# Editing a nanobody against a Methanomicrobiales plasmid stabilization protein

A phenylalanine on a helix, with an arginine next door and a lysine close by, marks this site on a plasmid stabilization system protein from Methanomicrobiales. The binder was a 116-residue nanobody. All structures and binding outcomes here came from computation rather than experiment.

Target sequence: MKPFDIVIIPPAERDLARLDPPSAQRIQKALADLAHEENPYRFLKRLEGNHTPPFFSLRVGKYRAILKIHNERLIIIVIEVGPRRTVYRTF

Starting nanobody: EVQLVESGGGLVQAGGSLRLSCAASGSTVSDYTVGWYRQAPGKQRVVVASIDPLGSTKYSNSVKGRFTISRDNAKNTVYLQMNSLKPEDTAVYYCWLVEGLESRYWGQGTQVTVSS

The two are predicted to dock like this:
Amino acid sequence: MKPFDIVIIPPAERDLARLDPPSAQRIQKALADLAHEENPYRFLKRLEGNHTPPFFSLRVGKYRAILKIHNERLIIIVIEVGPRRTVYRTF
Amino acid sequence: EVQLVESGGGLVQAGGSLRLSCAASGSTVSDYTVGWYRQAPGKQRVVVASIDPLGSTKYSNSVKGRFTISRDNAKNTVYLQMNSLKPEDTAVYYCWLVEGLESRYWGQGTQVTVSS
């Protein structure tokens, strides 16, 4: 089974760079684990909004990785503190 | 805190139907993967049906064509419609919900007994 590719776009790269190294490592490990799942959607929360494709979140401790899935890639958009409601409004 | 409460079980004759309900609080059933397991006495718990956040459903081969999973987002409730019931469907049925890679929640279960 081929794992999904992980693509971290510039806003998410900056978010990771701001974190303490243990938190960044934990998030990167969680993303890698998700990429190896047969059905990554199984472990994600679908976010509200009319995005096409839909946006999802993966919880990692106090953080959330906001992502979309396209062409077998996990596209990581931002890393933020969850579960804040104001997070949904910025997308 | 996530709570799941199953209901709708009971005694039914073979060939009959039941609809199980799972009322959720503390989480939203439409945002996550939810499903049903069953466990017969002395046997391992097995997956019966699931529905993921995109609405994609999966069924075990033993129930495909007879059982239907669905959800009512307004009531925050998951259903299992069980038709053409057989004695081998006798088990405790558990609703479950997946939050991320490490968190799973399940309820207390509801007994389904199918007599011949």

Numbering is sequential along each chain, without an antibody scheme. That phenylalanine is the target's Phe43, and the nanobody's CDR3 lay against it. CDR1 ran along target Arg42, Lys45 and Arg46, while CDR2 met Asn39, Tyr41 and Phe56. Every edit was made in the nanobody and compared with the reference, meaning the best design up to that point.

## Trial 1: Tyr32Ile + Gly100Ile

What Tyr32Ile + Gly100Ile produced was much weaker predicted binding. In the reference, Tyr32 of CDR1 rested against target Lys45, and Gly100 of CDR3 made a backbone-to-backbone hydrogen bond with target Phe43. The variant could not be placed reliably, and the pairing left each edit's share unclear.

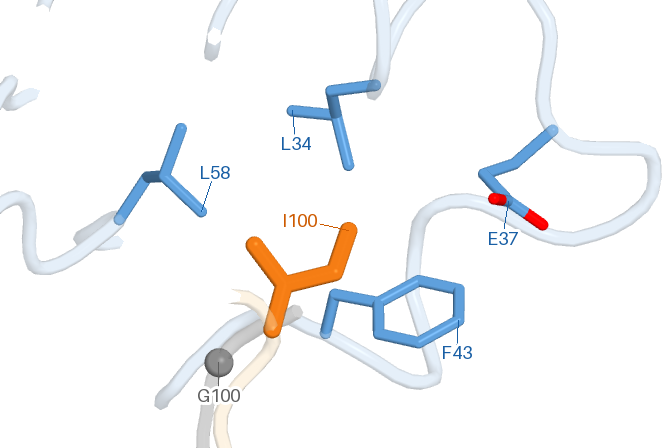
Gly100Ile near target Leu34, Glu37, Phe43 and Leu58, with the old side chain gray, the new one orange and target residues blue. The close-ups each come from a single predicted structure, whose polar contacts are dashed; the text counts only contacts that most of the models share.

## Trial 2: Asp52Asn + Gly100Arg

As far as predicted binding went, Asp52Asn + Gly100Arg was severely detrimental. Asp52 in CDR2 had hydrogen-bonded to target Asn39, but no dependable complex emerged after the edits. Removing an acid and adding a long, positive side chain may both have suited this arginine-rich surface poorly.

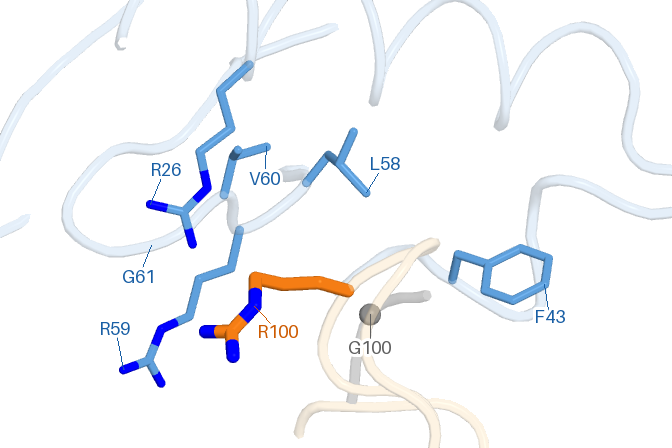
Gly100Arg with target Arg26, Phe43, Leu58 and Arg59.

## Trial 3: Tyr32Gly + Thr33Asn

Introducing Tyr32Gly + Thr33Asn sharply lowered predicted binding. Thr33 in CDR1 had leaned on target Arg42 and hydrogen-bonded to its backbone. These edits reshaped that side chain and removed the neighboring ring from target Lys45. Either could explain why the binding mode became uncertain.

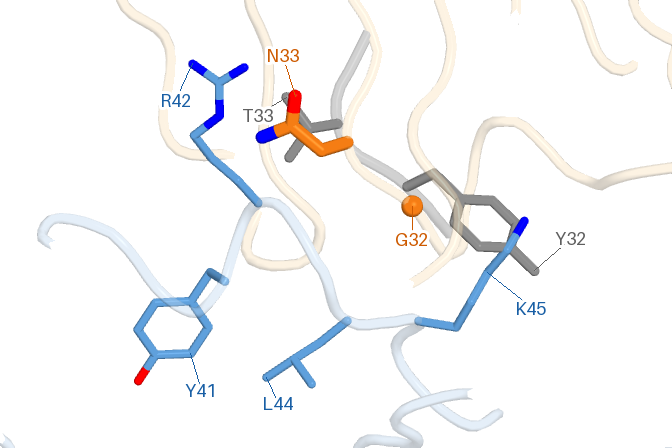
Tyr32Gly and Thr33Asn with target Tyr41, Arg42, Leu44 and Lys45.

## Trial 4: Asp52Tyr

The Asp52Tyr variant was expected to bind far more weakly than the reference. A short acid bonded to target Asn39 became a bulky, neutral ring, and the model found no convincing placement. Tyrosine can hydrogen-bond too, but its hydroxyl probably sat too far out to substitute.

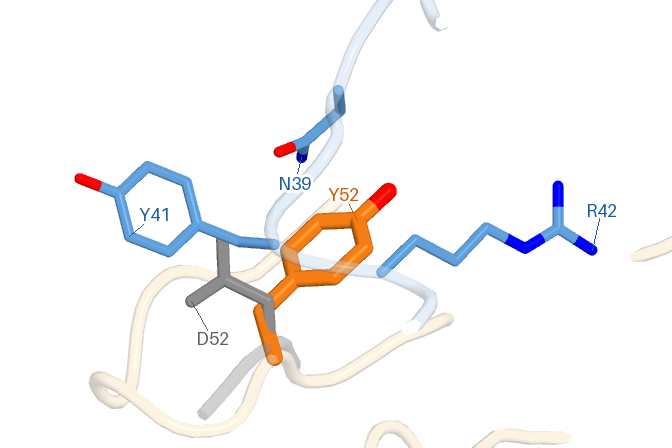
Asp52Tyr with target Asn39, Tyr41 and Arg42.

## Trial 5: Tyr32Ala

Tyr32Ala produced weaker predicted binding. The contact with target Lys45 disappeared, and the alanine only grazed target Leu44. An aromatic ring offers a broad face to lysine's hydrocarbon stem, which a methyl group presumably could not replace.

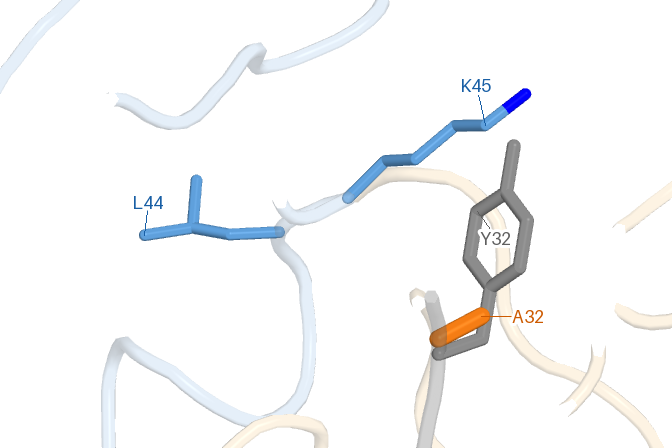
Tyr32Ala with target Leu44 and Lys45.

## Trial 6: Leu54Tyr + Gly100Val

For modelled binding, Leu54Tyr + Gly100Val was highly detrimental. Leu54 in CDR2 had nestled against target Tyr41 and Phe56, whereas the variant had no trustworthy position. The larger ring might have crowded that patch, but the valine at 100 could have been responsible by itself.

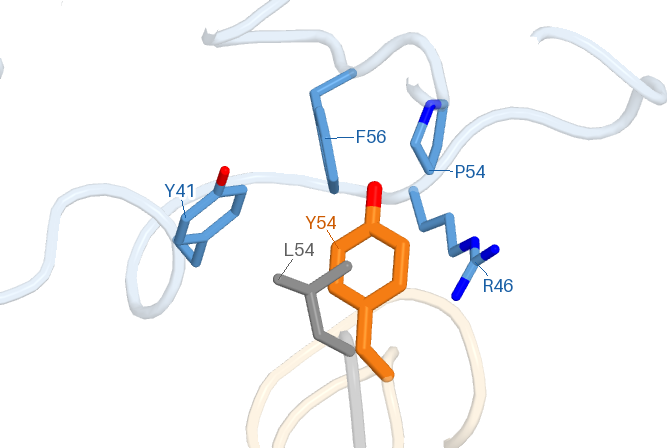
Leu54Tyr, laid onto the earlier design's pose, with target Tyr41, Arg46, Pro54 and Phe56.

## Trial 7: Gly100Ile

Introducing Gly100Ile alone cut predicted binding drastically. No reliable complex remained, so this edit was enough to reproduce the outcome of trial 1. Glycine takes little room and permits unusual backbone angles, and either property may have helped the loop reach the backbone of target Phe43.

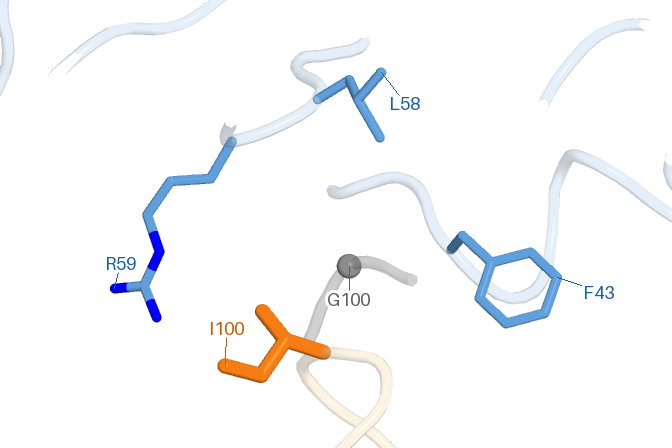
Gly100Ile with target Phe43, Leu58 and Arg59.

## Trial 8: Leu54Ile

The Leu54Ile variant was predicted to bind more strongly and became the reference. Isoleucine touched target Tyr41 and Phe56 just as leucine had. Both are aliphatic side chains suited to an aromatic patch, and the contacts did not explain the difference.

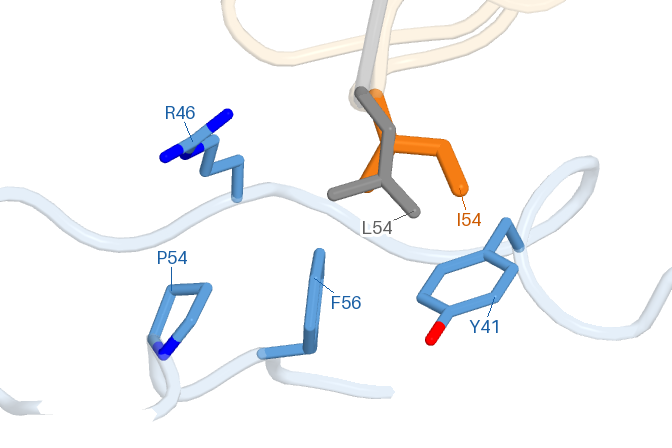
Leu54Ile with target Tyr41, Arg46, Pro54 and Phe56.

## Trial 9: Gly100His + Leu101Ile

What Gly100His + Leu101Ile gave was weaker computed binding. His100 lay against target Arg59, without glycine's backbone bond to Phe43. Leu101 in CDR3 had reached target Ala30, Phe43 and Leu58, but isoleucine kept only Phe43. A new salt bridge from nanobody Lys58 to target Glu38 apparently did not offset these losses.

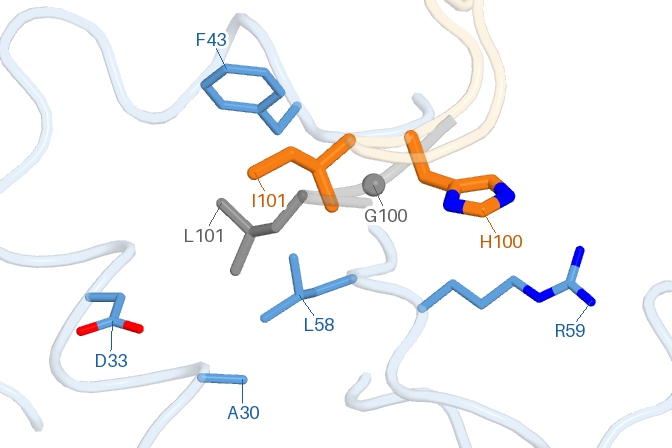
Gly100His and Leu101Ile with target Ala30, Asp33, Phe43, Leu58 and Arg59.

## Trial 10: Pro53Thr

In terms of predicted binding, Pro53Thr was very harmful. Pro53 in CDR2 had sat against target Tyr41, and the threonine variant could not be positioned with confidence. Proline restricts the backbone, so its removal may have loosened the loop.

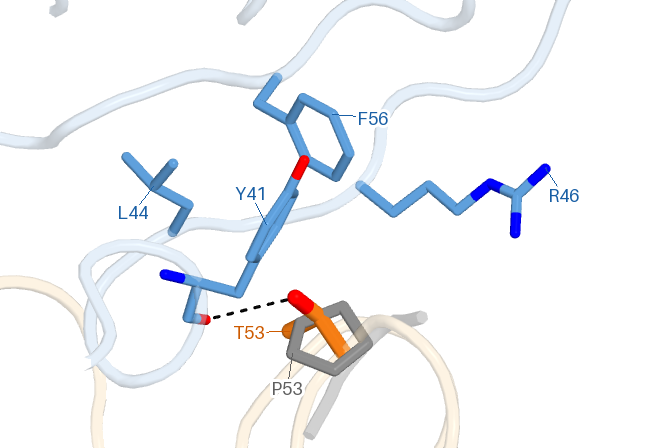
Pro53Thr with target Tyr41, Leu44, Arg46 and Phe56.

## Trial 11: Pro53Ile

Introducing Pro53Ile lowered predicted binding. Isoleucine kept the contact with target Tyr41 and added Leu44, Arg46 and Phe56, while nanobody Asp31 came near the similarly charged target Glu48. Touching more of the target was not enough, perhaps because of that repulsion or the loss of proline's rigidity.

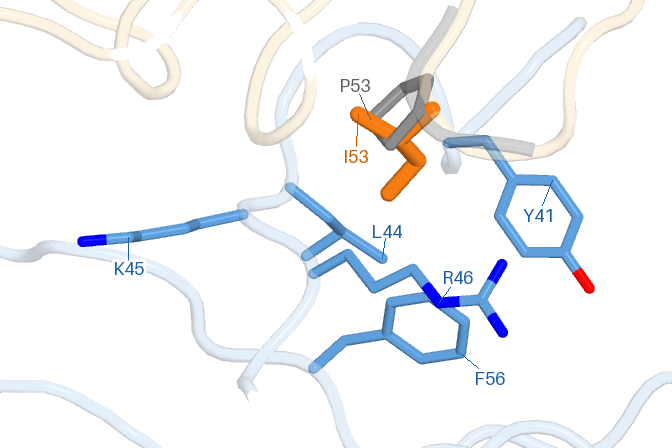
Pro53Ile with target Tyr41, Leu44, Lys45, Arg46 and Phe56.

## Trial 12: Pro53Leu

The Pro53Leu variant was expected to bind much more weakly than the reference. No credible arrangement replaced the one with proline against target Tyr41. Since both polar and hydrophobic replacements had fared worse, proline's shape seemed to matter more than its hydrophobicity.

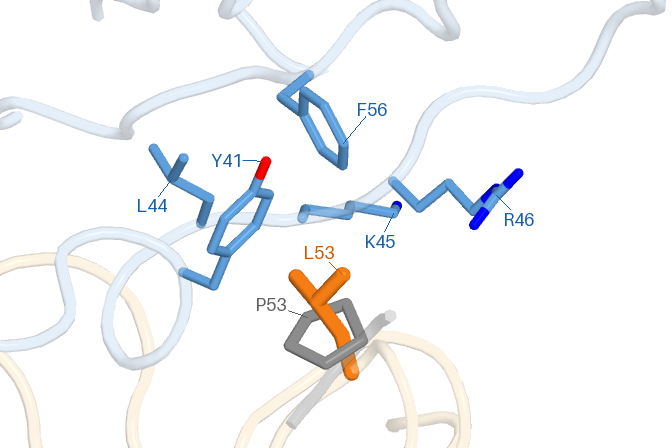
Pro53Leu with target Tyr41, Leu44, Lys45, Arg46 and Phe56.

## Trial 13: Ile54Lys + Gly100Phe

Ile54Lys + Gly100Phe produced a steep fall in predicted binding, and the placement became unreliable. Lysine brought a charge to the position facing target Tyr41 and Phe56, while phenylalanine added bulk where glycine had bonded to Phe43. Their effects could not be separated.

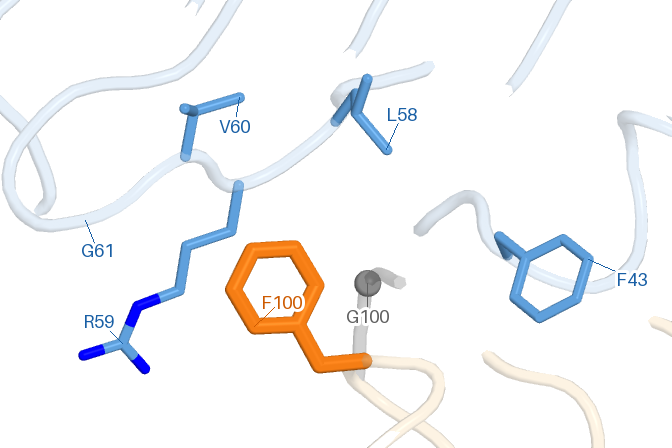
Gly100Phe, laid onto the earlier design's pose, with target Phe43, Leu58 and Arg59.

## Trial 14: Asp31Val + Val98Ile

As far as predicted binding went, Asp31Val + Val98Ile was beneficial, and both edits were carried forward. In CDR1, Val31 kept aspartate's contact with target Lys45 and its backbone bond to Arg46, and now also rested against Arg46. In CDR3, Ile98 retained target Phe43 and extended to Arg42.

Lysine and arginine have long hydrocarbon stems, so nonpolar side chains can suit them despite their charged tips. That plausibly explains the gain, though neither edit was tested alone.

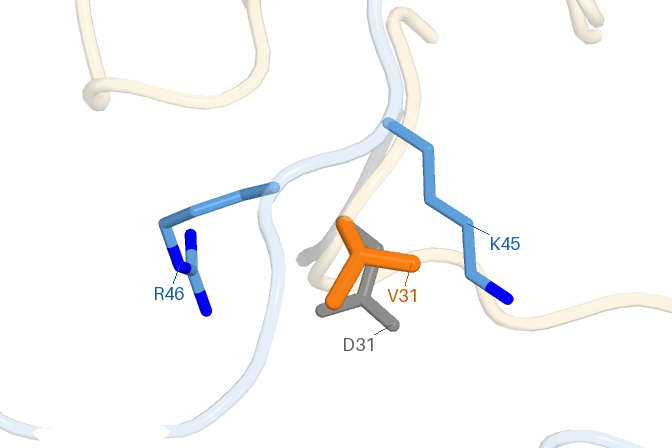
Asp31Val with target Lys45 and Arg46.

## Trial 15: Pro53Glu + Ser103Val

Introducing Pro53Glu + Ser103Val greatly reduced predicted binding, leaving no well-defined complex. In this reference, Pro53 touched target Tyr41 and bonded to Arg46 through its backbone, while Ser103 in CDR3 only brushed target Arg59. The earlier results made the lost proline the likelier cause, without clearing the valine.

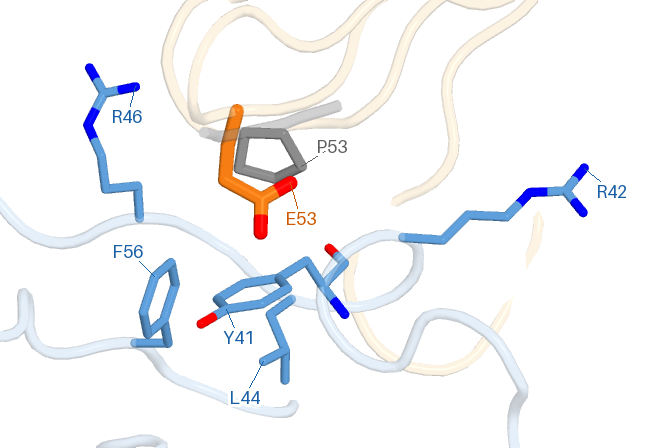
Pro53Glu, laid onto the earlier design's pose, with target Tyr41, Arg42, Leu44, Arg46 and Phe56.

## Trial 16: Ser27Leu + Ile54Leu

The Ser27Leu + Ile54Leu variant was predicted to bind more strongly and took over as the reference. Position 27 in CDR1 made no consistent target contact before or after, and the restored Leu54 still met target Tyr41 and Phe56. Elsewhere, nanobody Glu99 settled against target Arg59, and Leu101 lost touch with target Leu58.

These shifts offered no clear explanation. Because the pair undid the edit from trial 8, neither leucine nor isoleucine could be called generally preferable at 54.

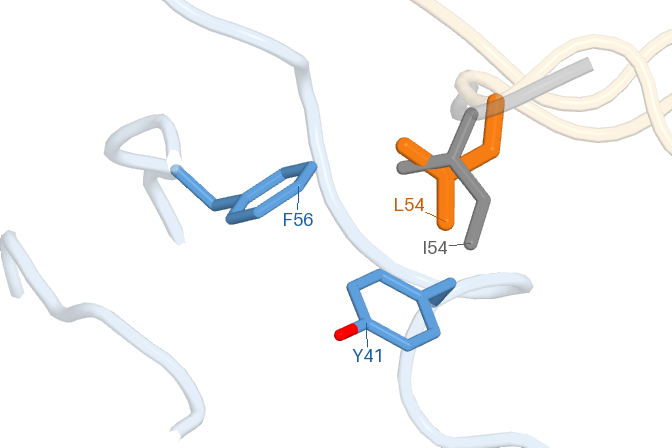
Ile54Leu with target Tyr41 and Phe56.

## Trial 17: Tyr32Asn + Ile98Phe

What Tyr32Asn + Ile98Phe produced was far weaker modelled binding. Asn32 still reached target Lys45, though without an aromatic face. Phe98 kept target Arg42 but lost Phe43, suggesting a poor fit for the larger ring. Nanobody Arg104 no longer sat near the like charge of target Arg42, but any relief was evidently outweighed.

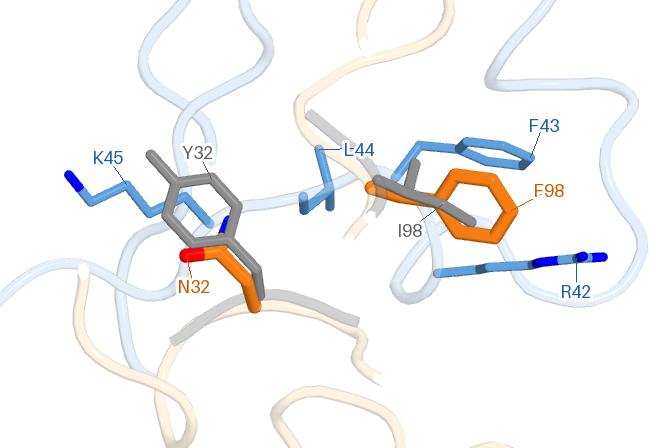
Tyr32Asn and Ile98Phe with target Arg42, Phe43, Leu44 and Lys45.

## Trial 18: Gly100Leu + Glu102Ser

For predicted binding, Gly100Leu + Glu102Ser was strongly detrimental, and the model could not settle on a complex. The edits replaced the glycine bonded to target Phe43 and removed the CDR3 acid that formed a salt bridge with target Arg26. Given the other results at 100, the value of that bridge stayed unknown.

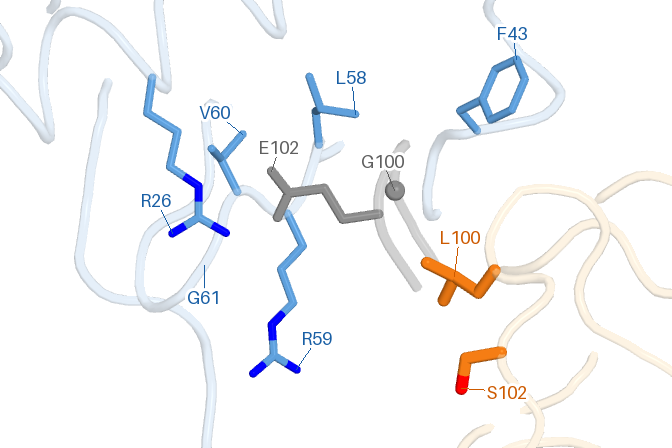
Gly100Leu and Glu102Ser, laid onto the earlier design's pose, with target Arg26, Phe43, Leu58 and Arg59.

## Trial 19: Tyr32Asp

Introducing Tyr32Asp lowered predicted binding by a wide margin. Asp32 stayed against target Lys45 and formed a salt bridge with it, as did nanobody Glu99. Nanobody Ser30 lost its backbone hydrogen bond to target Arg46, and Arg104 moved away from target Arg42. Exposed salt bridges compete with water, and these seemed a poor exchange for the tyrosine ring and the lost bond.

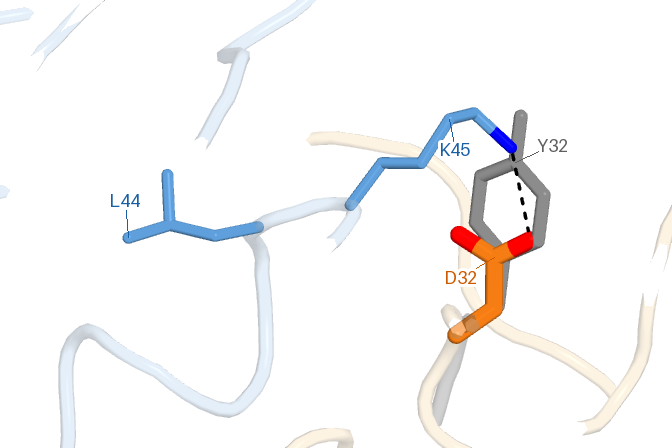
Tyr32Asp with target Leu44 and Lys45.

## The final design and what the target wants

The best design came from trial 16 and differed from the start by Ser27Leu + Asp31Val + Val98Ile. Its interface was modelled with confidence, and its predicted binding was far stronger than the starting nanobody's.

Final nanobody: EVQLVESGGGLVQAGGSLRLSCAASGLTVSVYTVGWYRQAPGKQRVVVASIDPLGSTKYSNSVKGRFTISRDNAKNTVYLQMNSLKPEDTAVYYCWLIEGLESRYWGQGTQVTVSS

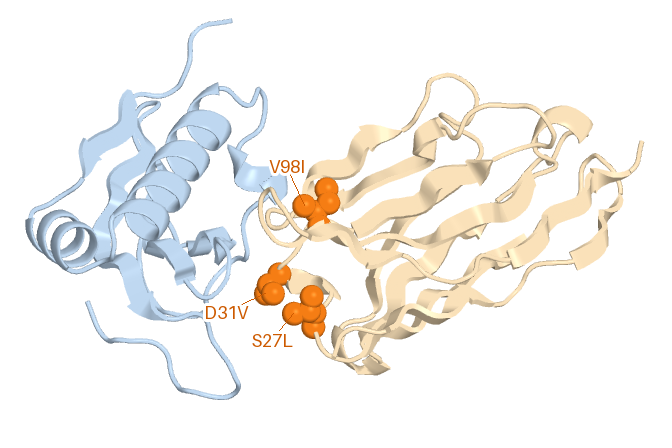
The final complex, with the target pale blue, the nanobody pale orange and side chains that differ from the start as orange spheres.

The predictions favored close backbone contact with the target stretch from Arg42 to Arg46, supported by nonpolar packing. In CDR1, that meant Val31 against target Lys45 and Arg46, the Tyr32 ring against Lys45, and Thr33 bonded to the Arg42 backbone. In CDR2, they favored short, acidic Asp52 by target Asn39, rigid Pro53, and leucine or isoleucine at 54 against target Tyr41 and Phe56.

In CDR3, they favored Gly100 at the backbone of target Phe43, with aliphatic Ile98 and Leu101 against that residue. Glu99 and Glu102 paired with target Arg59 and Arg26, although their individual worth was not isolated.

The predictions argued against replacing Gly100 or Pro53, putting tyrosine at 52, or trading Tyr32 for a small or acidic residue. Even on this positively charged site, they favored preserving loop shape and packing over adding a salt bridge at their expense.